The target is transcription initiation factor IIB from Nitrososphaerota.

Target sequence: MNIKKGDLAACYRLLVKELDLKIPVVDSVQNVARIASKIGLSEKTKRHAIDILRRAEETKISAGKNPMALAATALYISCVIMGEGHTQRDFAEAANITEVTIRNRYKGLFALIKD

Starting nanobody, numbered sequentially along its chain: QVQLVESGGGSVQAGGSLRLSCAASGYTVSDYLHGWFRQAPGKEREGVAALLGSDGSTYYADSVKGRFTVSLDNAKNTVYLQMNSLKPEDTALYYCAALNFEEDSESGKGTYNYWGQGTQVTVSA

A model of the two together, with the target as the first chain:
């Protein structure tokens, strides 16, 4: 069986694509899960927060910022929108950050909510 | 003192429109996050729409996206929910709510600091 040069290049491009596509999603899910393990949150709220974090990665707004602080803020915003009754303090304590950090991040992340 | 007063509820046939108003006093609407919530009998309260007063960013629940529009009139200190193409499943008691992110988060159990009394929307088939 002869393998053409173009076939090898196509396999290489597929591997790079698979590796690149998985890393940001896994990190976002892990950070959300760590915070949510300390707070009772609906799956709807958790999924909405992950979507915010994906958009933050896509637009590079997350660059250079503490991932746990971003996750806590995205969860707080999602919780407020869904009306699930948790405070900034709840998320700050769960993520080991300050309420000030959440207040500094919320406008930027809220703006990523489309539609 | 802060007060939120909803108005504009009523009965309408499916496909119709209503506009809810949330008149705010005791604060400036541009400083707050505004939420619209609804609760049908025997169901949990759900978030319908939200508007961040400082930059106009909005959120809509999937069930109302494309049909409902939240807006703000600074001159009247009022937040609106325009509801178009209404369906029977939109029947509920609708509440407006407001939150200032800079206020002390220790003041209550809920996420929003202030709530209106609610206005009924009934959509008949």
């Amino acid at each position: 069986m002869n393998i053409k040069k173009g076939d090898l290049a196509a396999c290489y491009r597929l591997l790079v694509k698979e590796l690149d596509l998985k890393i940001p999603v896994v990190d976002s899910v892990q950070n959300v899960a760590r915070i949510a393990s300390k707070i009772g949150l609906s799956e709807k709220t958790k999924r909405h927060a992950i979507d915010i974090l994906r958009r933050a990665e896509e637009t590079k707004i997350s660059a250079g910022k503490n991932p746990m602080a971003l996750a806590a803020t995205a969860l707080y915003i999602s919780c407020v929108i869904m009306g699930e009754g948790h405070t900034q303090r709840d998320f700050a304590e769960a993520a080991n950050i300050t309420e000030v950090t959440i207040r500094n991040r919320y406008k930027g992340l809220f703006a990523l909510i489309k539609d | 003192q802060v007060q939120l007063v909803e108005s504009g509820g009523g009965s309408v046939q499916a496909g119709g429109s209503l506009r809810l108003s949330c008149a705010a006093s005791g604060y400036t609407v541009s400083d707050y996050l505004h939420g619209w919530f609804r609760q049908a009998p025997g169901k949990e309260r759900e978030g319908v729409a939200a508007l961040l007063g400082s930059d106009g960013s909005t959120y809509y629940a999937d069930s109302v996206k494309g049909r409902f529009t939240v807006s703000l009139d600074n001159a009247k200190n009022t937040v609106y929910l325009q509801m178009n193409s209404l369906k029977p499943e939109d029947t509920a008691l609708y509440y407006c709510a407001a939150l200032n992110f800079e206020e002390d988060s220790e003041s209550g159990k809920g996420t929003y600091n202030y709530w209106g009394q609610g206005t009924q929307v009934t959509v008949s088939a």

Every effect reported here rests on a model's assessment of a predicted interface, so structures and outcomes alike are computed, not measured.

The first mutant is L33M+D104E+T111P, and its predicted binding is stronger than that of the starting design. In CDR1, M33 keeps the leucine's contact with target F110 and also reaches V80. In CDR3, D104 has no steady partner, whereas the longer E104 lies against target Y76, T87 and Q88 and hydrogen-bonds to the Q88 backbone. P111 retains target V80 but gives up G85 and H86. Elsewhere, binder S57 gains target K114, the backbones of binder T58 and Y60 bond to target D115, and binder Y59 leaves target H48. No single mutation can take the credit, and all three enter the running best.

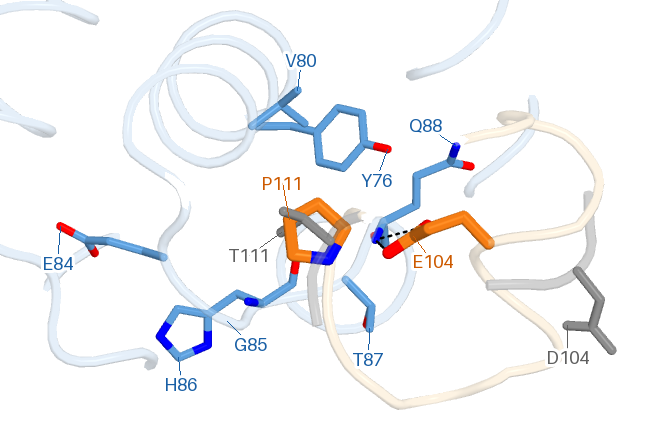
T111P and D104E near target Y76, V80 and E84 to Q88, with old side chains in gray, new ones in orange and target residues in blue. Throughout, dashed lines are the polar contacts of just the one model drawn; the text goes by what most predictions agree on, which may be fewer bonds.

Y112W, in CDR3, leaves predicted binding about the same. The tyrosine rests against target V80, and the tryptophan does likewise while adding a hydrogen bond to the V80 backbone. Either aromatic ring appears able to cover this valine, and the running best keeps Y112.

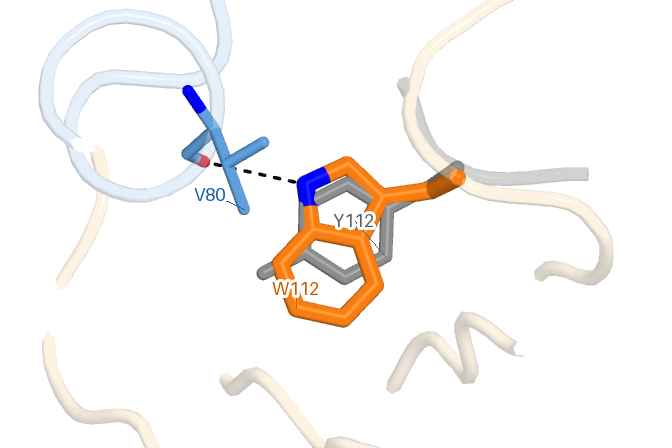
Y112W beside target V80.

With Y59D, in CDR2, predicted binding is much weaker. Y59 lies on target I81 and I113, while the mutant cannot be placed on the target with confidence. A short, charged aspartate is probably a poor substitute for a ring covering hydrophobic side chains.

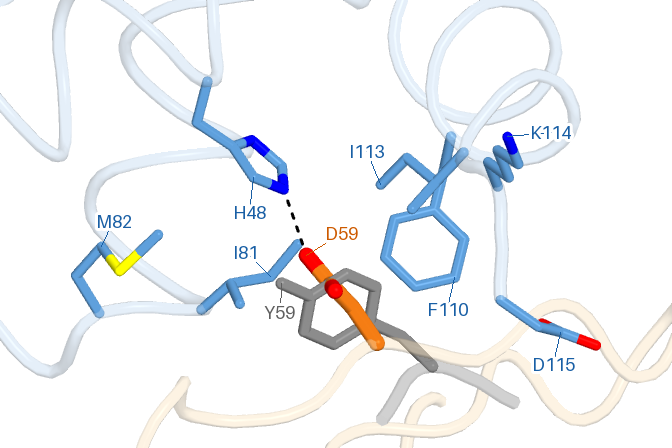
Y59D among target residues including H48, I81, F110 and I113.

Y59K also makes predicted binding much weaker, and no reliable complex emerges. Lysine is longer than aspartate and opposite in charge, so their shared result suggests that target I81 and I113 need a broad nonpolar partner. Y59 stays.

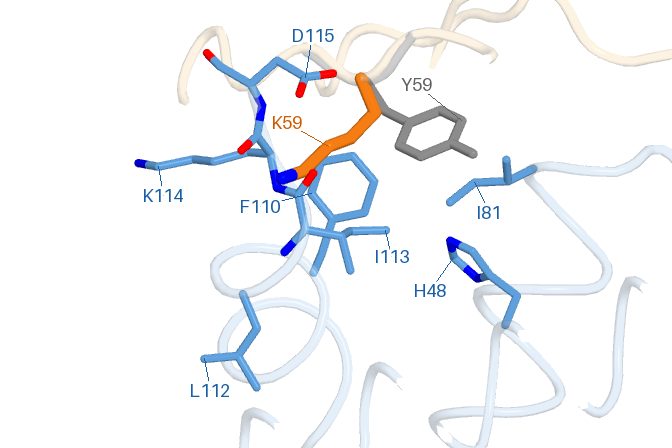
Y59K laid onto the earlier design's pose, near target I81, F110 and I113.

For Y112V, predicted binding is much weaker than for the running best. The tyrosine's contact with target V80 gives way to an uncertain placement of the whole binder. Since tryptophan is tolerated here, hydrophobicity alone seems insufficient, and the reach or flat face of a ring may matter.

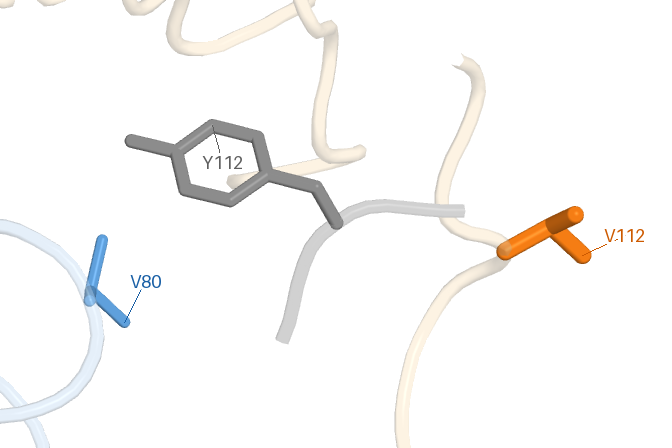
Y112V laid onto the earlier design's pose, beside target V80.

The CDR3 mutant F101Y+E104L+P111S has much weaker predicted binding. In the running best, F101 meets target Y76, R103 and Y106, E104 bonds to the backbone of target Q88, and P111 sits on target V80. The mutant yields no dependable pose for comparison. Leucine cannot make the glutamate's side-chain hydrogen bond, but the added hydroxyl at 101 or the loss of proline's rigidity could also be responsible.

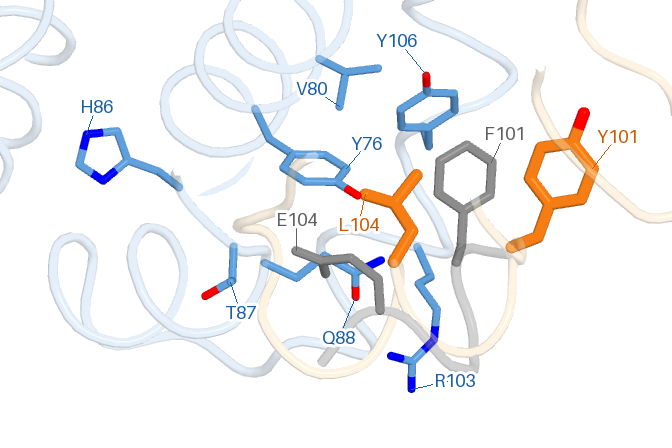
F101Y and E104L laid onto the earlier design's pose, near target Y76, Q88, R103 and Y106.

Predicted binding is much weaker with Y112K, and the binder again has no well-defined position. Lysine offers length, but it is flexible and charged where tyrosine presents a flat surface to target V80. Taken with the valine and tryptophan mutants, this points to a preference for an aromatic side chain at binder position 112.

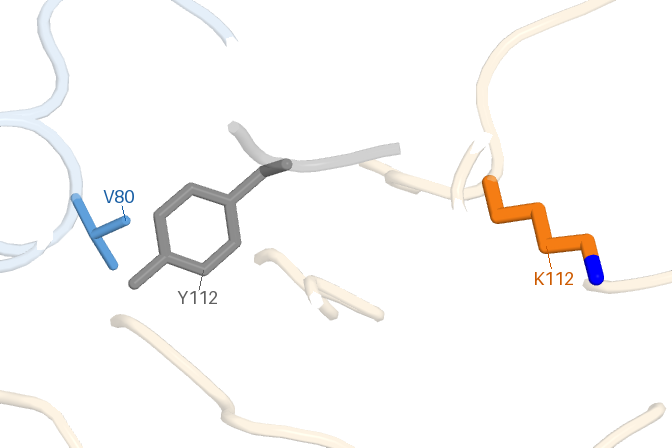
Y112K superimposed on the earlier design's pose, next to target V80.

M33F+S57Y+G110Q changes all three CDRs and gives much weaker predicted binding. The binder shifts on the target. Residue 33 keeps target V80 but trades F110 for I81, residue 57 moves from target F110 and K114 to I81 and I113, and residue 110 grazes target G83 to G85 instead of G85 to T87. New contacts form, including binder F101 with target F110, but binder Y59 loses target I113 and the backbone bonds to target D115 disappear. The larger side chains may not fit the original pose, though their effects cannot be separated.

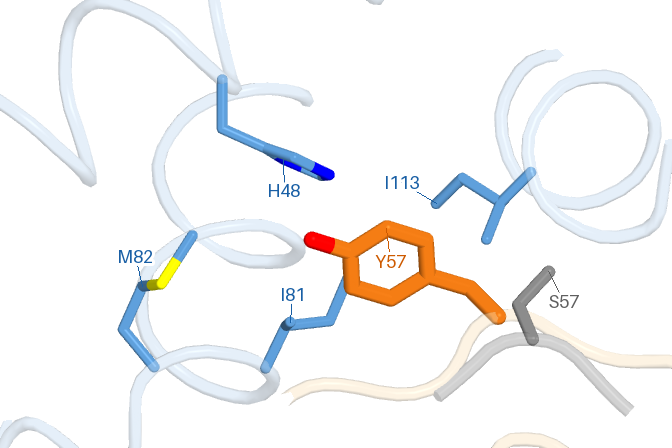
S57Y with the old binder laid onto the new pose, near target H48, I81, M82 and I113.

F101W+G108P+G110S, all in CDR3, makes predicted binding much weaker. W101 keeps target Y76, Y106 and the backbone bond to Q88, but exchanges R103 for V80. Binder residues 108 and 110 only brush the target before and after. Binder E102 loses its packing against target R103, and binder E104 comes close to the like-charged target E99. A bulkier ring or the loss of flexible glycines could each distort the loop in this way.

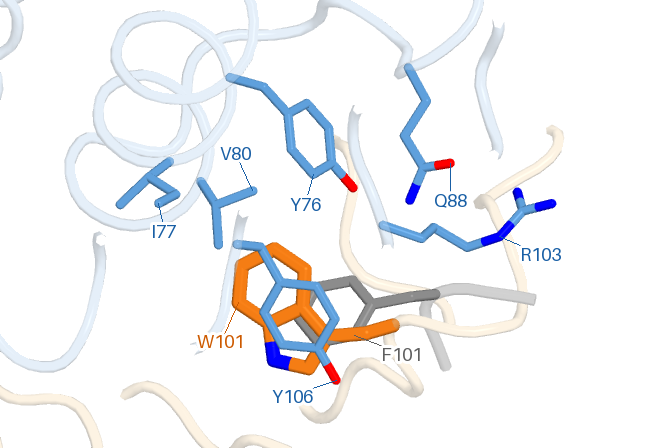
F101W among target Y76, I77, V80, Q88, R103 and Y106.

E102T, in CDR3, gives weaker predicted binding. E102 lies along target R103 and forms a salt bridge with it, whereas the short, neutral threonine finds no lasting contact. The bond from the binder's F101 backbone to target Q88 also goes, suggesting that the glutamate helps position its neighbor. E102 stays.

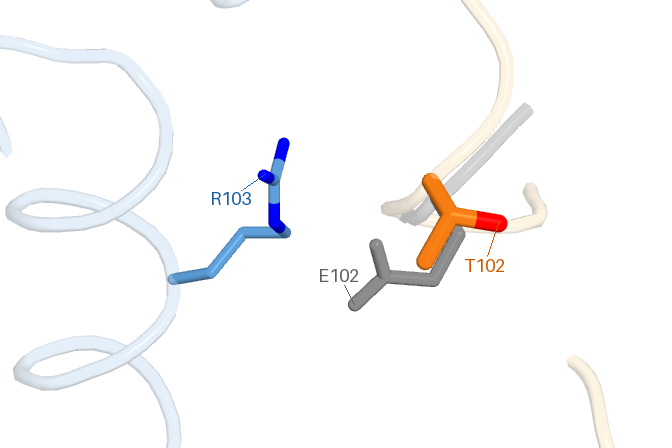
E102T beside target R103.

With E106K, also in CDR3, predicted binding is stronger. The glutamate has no steady contact and the lysine only skims target R89, so direct contacts do not explain the gain. The effect may be indirect: in CDR2, D55 gains packing and a salt bridge with target K107, and binder Y59 reaches target F110. K106 joins the running best.

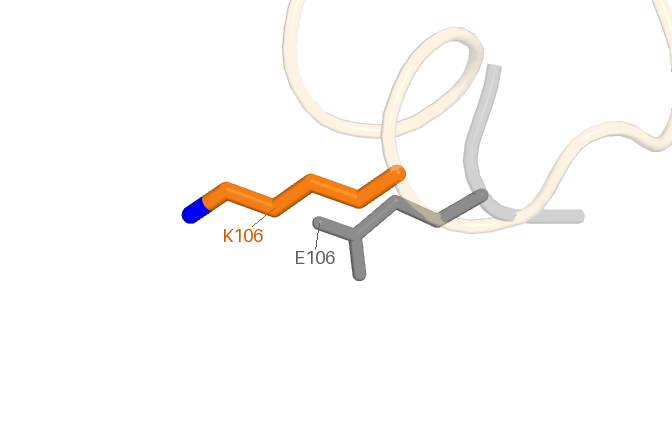
E106K, with no target residue close enough to be drawn.

S54D, in CDR2, makes predicted binding stronger. The serine is only just in touch with target K107, while the aspartate forms a salt bridge with it. Binder D55 loses its packing against that lysine but keeps its own salt bridge. Neighboring acidic side chains plausibly suit this positive charge, and D54 is carried forward.

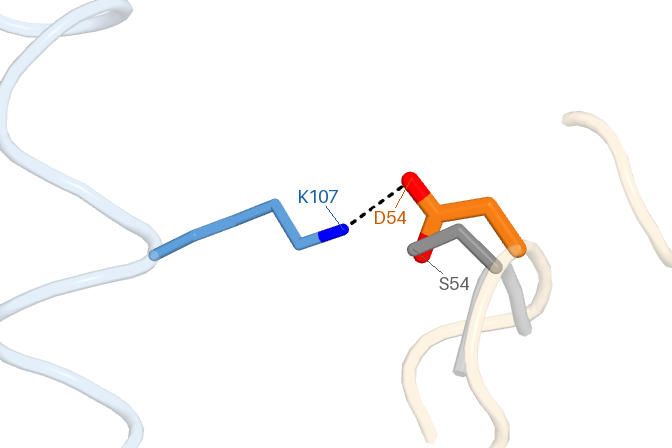
S54D beside target K107.

Predicted binding is weaker for E104T. In the running best, E104 fits against target Y76, T87 and Q88, with hydrogen bonds to Y76 and to both the side chain and backbone of Q88. Threonine holds none of these, and binder S105 loses its bonds to target R89 and R103. The original aspartate also lacks steady contact, so the site seems to need glutamate's reach as well as its polar tip.

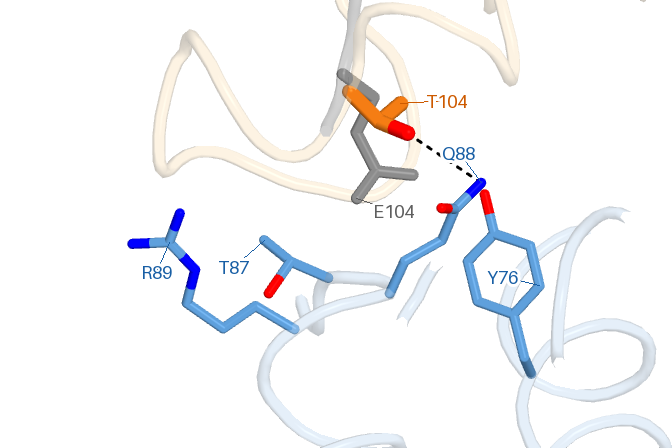
E104T near target Y76, T87, Q88 and R89.

The CDR2 mutation T58S leaves predicted binding essentially unchanged. Both residues make the same backbone-to-backbone hydrogen bond with target D115, which presumably has little use for threonine's extra methyl group. The running best retains T58.

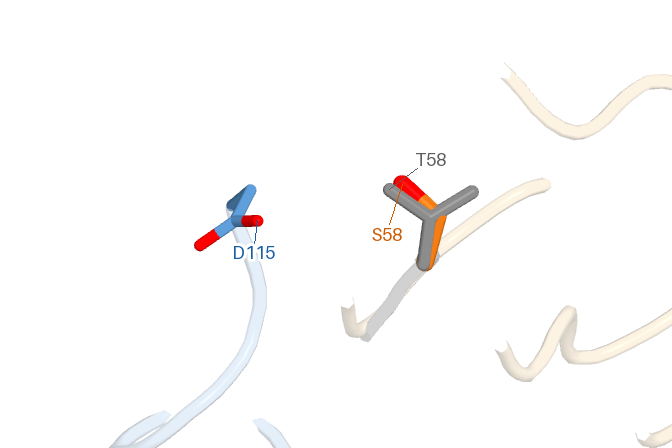
T58S beside target D115.

S105T, in CDR3, results in weaker predicted binding. S105 hydrogen-bonds to target E99 and R103 and, through its backbone, to R89. T105 merely rests against target E99. Although the hydroxyl survives, the added methyl group may prevent the geometry these bonds require, and S105 stays.

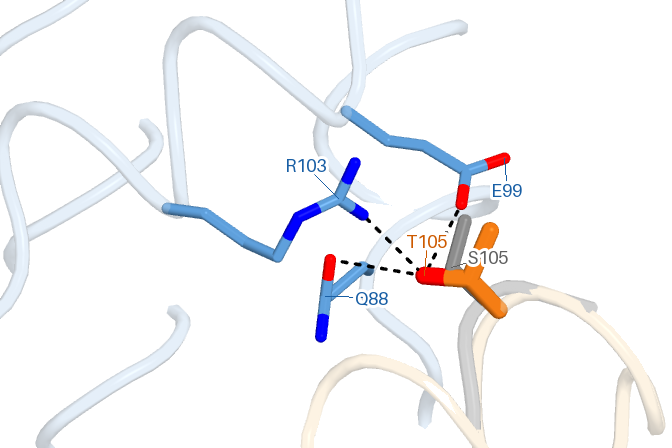
S105T near target Q88, E99 and R103.

For S57D+Y59F+S105H, predicted binding is much weaker. D57 keeps target F110 and K114 and adds a salt bridge to the latter, and F59 preserves the tyrosine's contacts with target I81, F110 and I113. H105, however, loses the serine's hydrogen bonds, and binder P111 leaves target G85. The loss at 105 is a plausible cause given S105T, but this mutant does not isolate it.

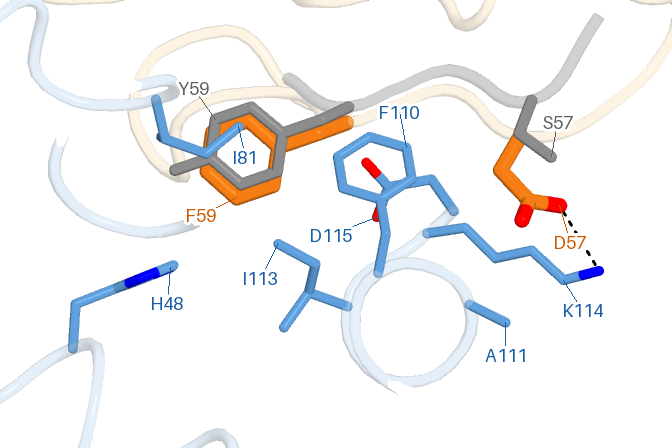
Y59F and S57D near target I81, F110, I113 and K114.

Y59W produces about the same predicted binding as the running best. Tryptophan covers target I81, F110 and I113 just as tyrosine does. Set against the aspartate and lysine results, this supports a need for a large, mostly nonpolar ring. Y59 is kept.

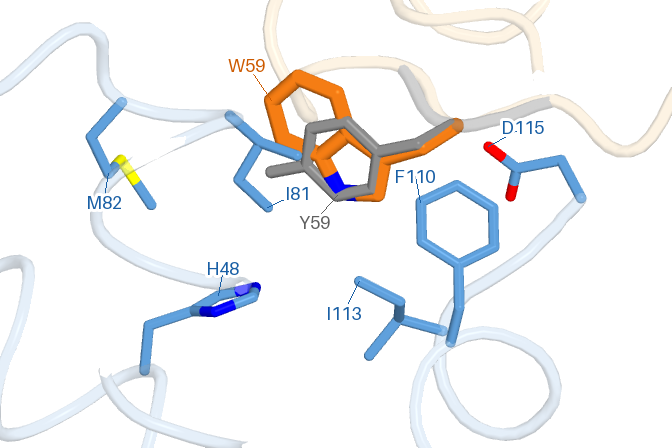
Y59W among target residues including I81, F110 and I113.

With T58I+G108Q+P111L, predicted binding is much weaker. I58 preserves the backbone bond to target D115, while Q108 loses the glycine's glancing contacts with target T87 and R89. L111 keeps target V80 and trades G85 for Y76 and C79, and the backbone of binder S105 loses its bond to target R89. Replacing glycine and proline may reshape CDR3 at a cost that the new packing cannot repay, though no single mutation can be blamed.

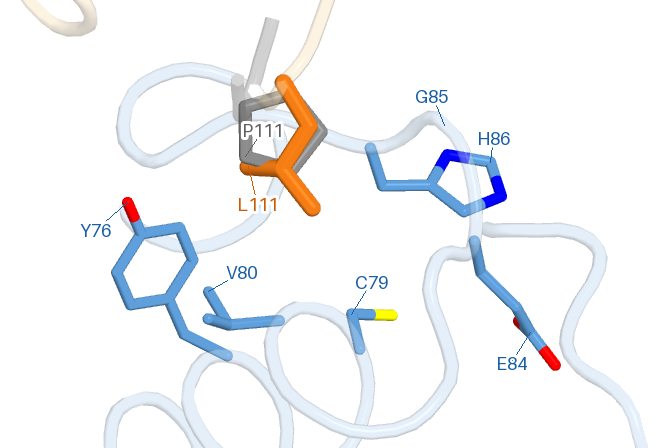
P111L near target Y76, C79, V80 and G85.

The overall best design is L33M+S54D+D104E+E106K+T111P, with a confidently modelled interface and much stronger predicted binding than the starting nanobody.

Final sequence: QVQLVESGGGSVQAGGSLRLSCAASGYTVSDYMHGWFRQAPGKEREGVAALLGDDGSTYYADSVKGRFTVSLDNAKNTVYLQMNSLKPEDTALYYCAALNFEEESKSGKGPYNYWGQGTQVTVSA

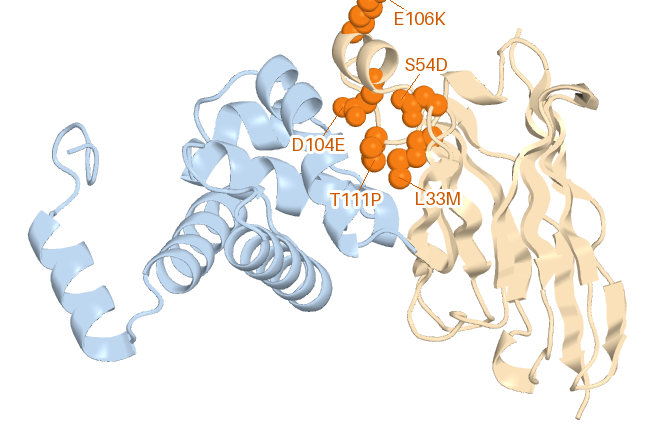
The whole final complex, with the target in pale blue, the binder in pale orange and side chains that differ from the start as orange spheres.

The predictions favor a binder that covers the target's hydrophobic helical surface and makes polar contacts around it. An aromatic ring, tyrosine or tryptophan, suits binder position 59 against target I81, F110 and I113, and position 112 against target V80. Binder M33, L99 and P111 also surround V80, while binder F101 lies against target Y76, R103 and Y106.

Among the polar contacts, the predictions favor acidic binder residues at 54 and 55 facing target K107, glutamate at 102 beside target R103, glutamate at 104 reaching target Y76 and Q88, and a small serine at 105 bonding to target R89, E99 and R103. Binder position 58 holds target D115 through its backbone and accepts threonine or serine. Lysine is preferred to glutamate at binder position 106, for reasons the contacts leave unclear.

The predictions argue against charged residues at binder position 59, valine or lysine at 112, and threonine at 102, 104 or 105. They also disfavor the combinations that add bulk at 33 and 57 or replace binder F101, G108, G110 or P111, although those changes are only tested alongside others.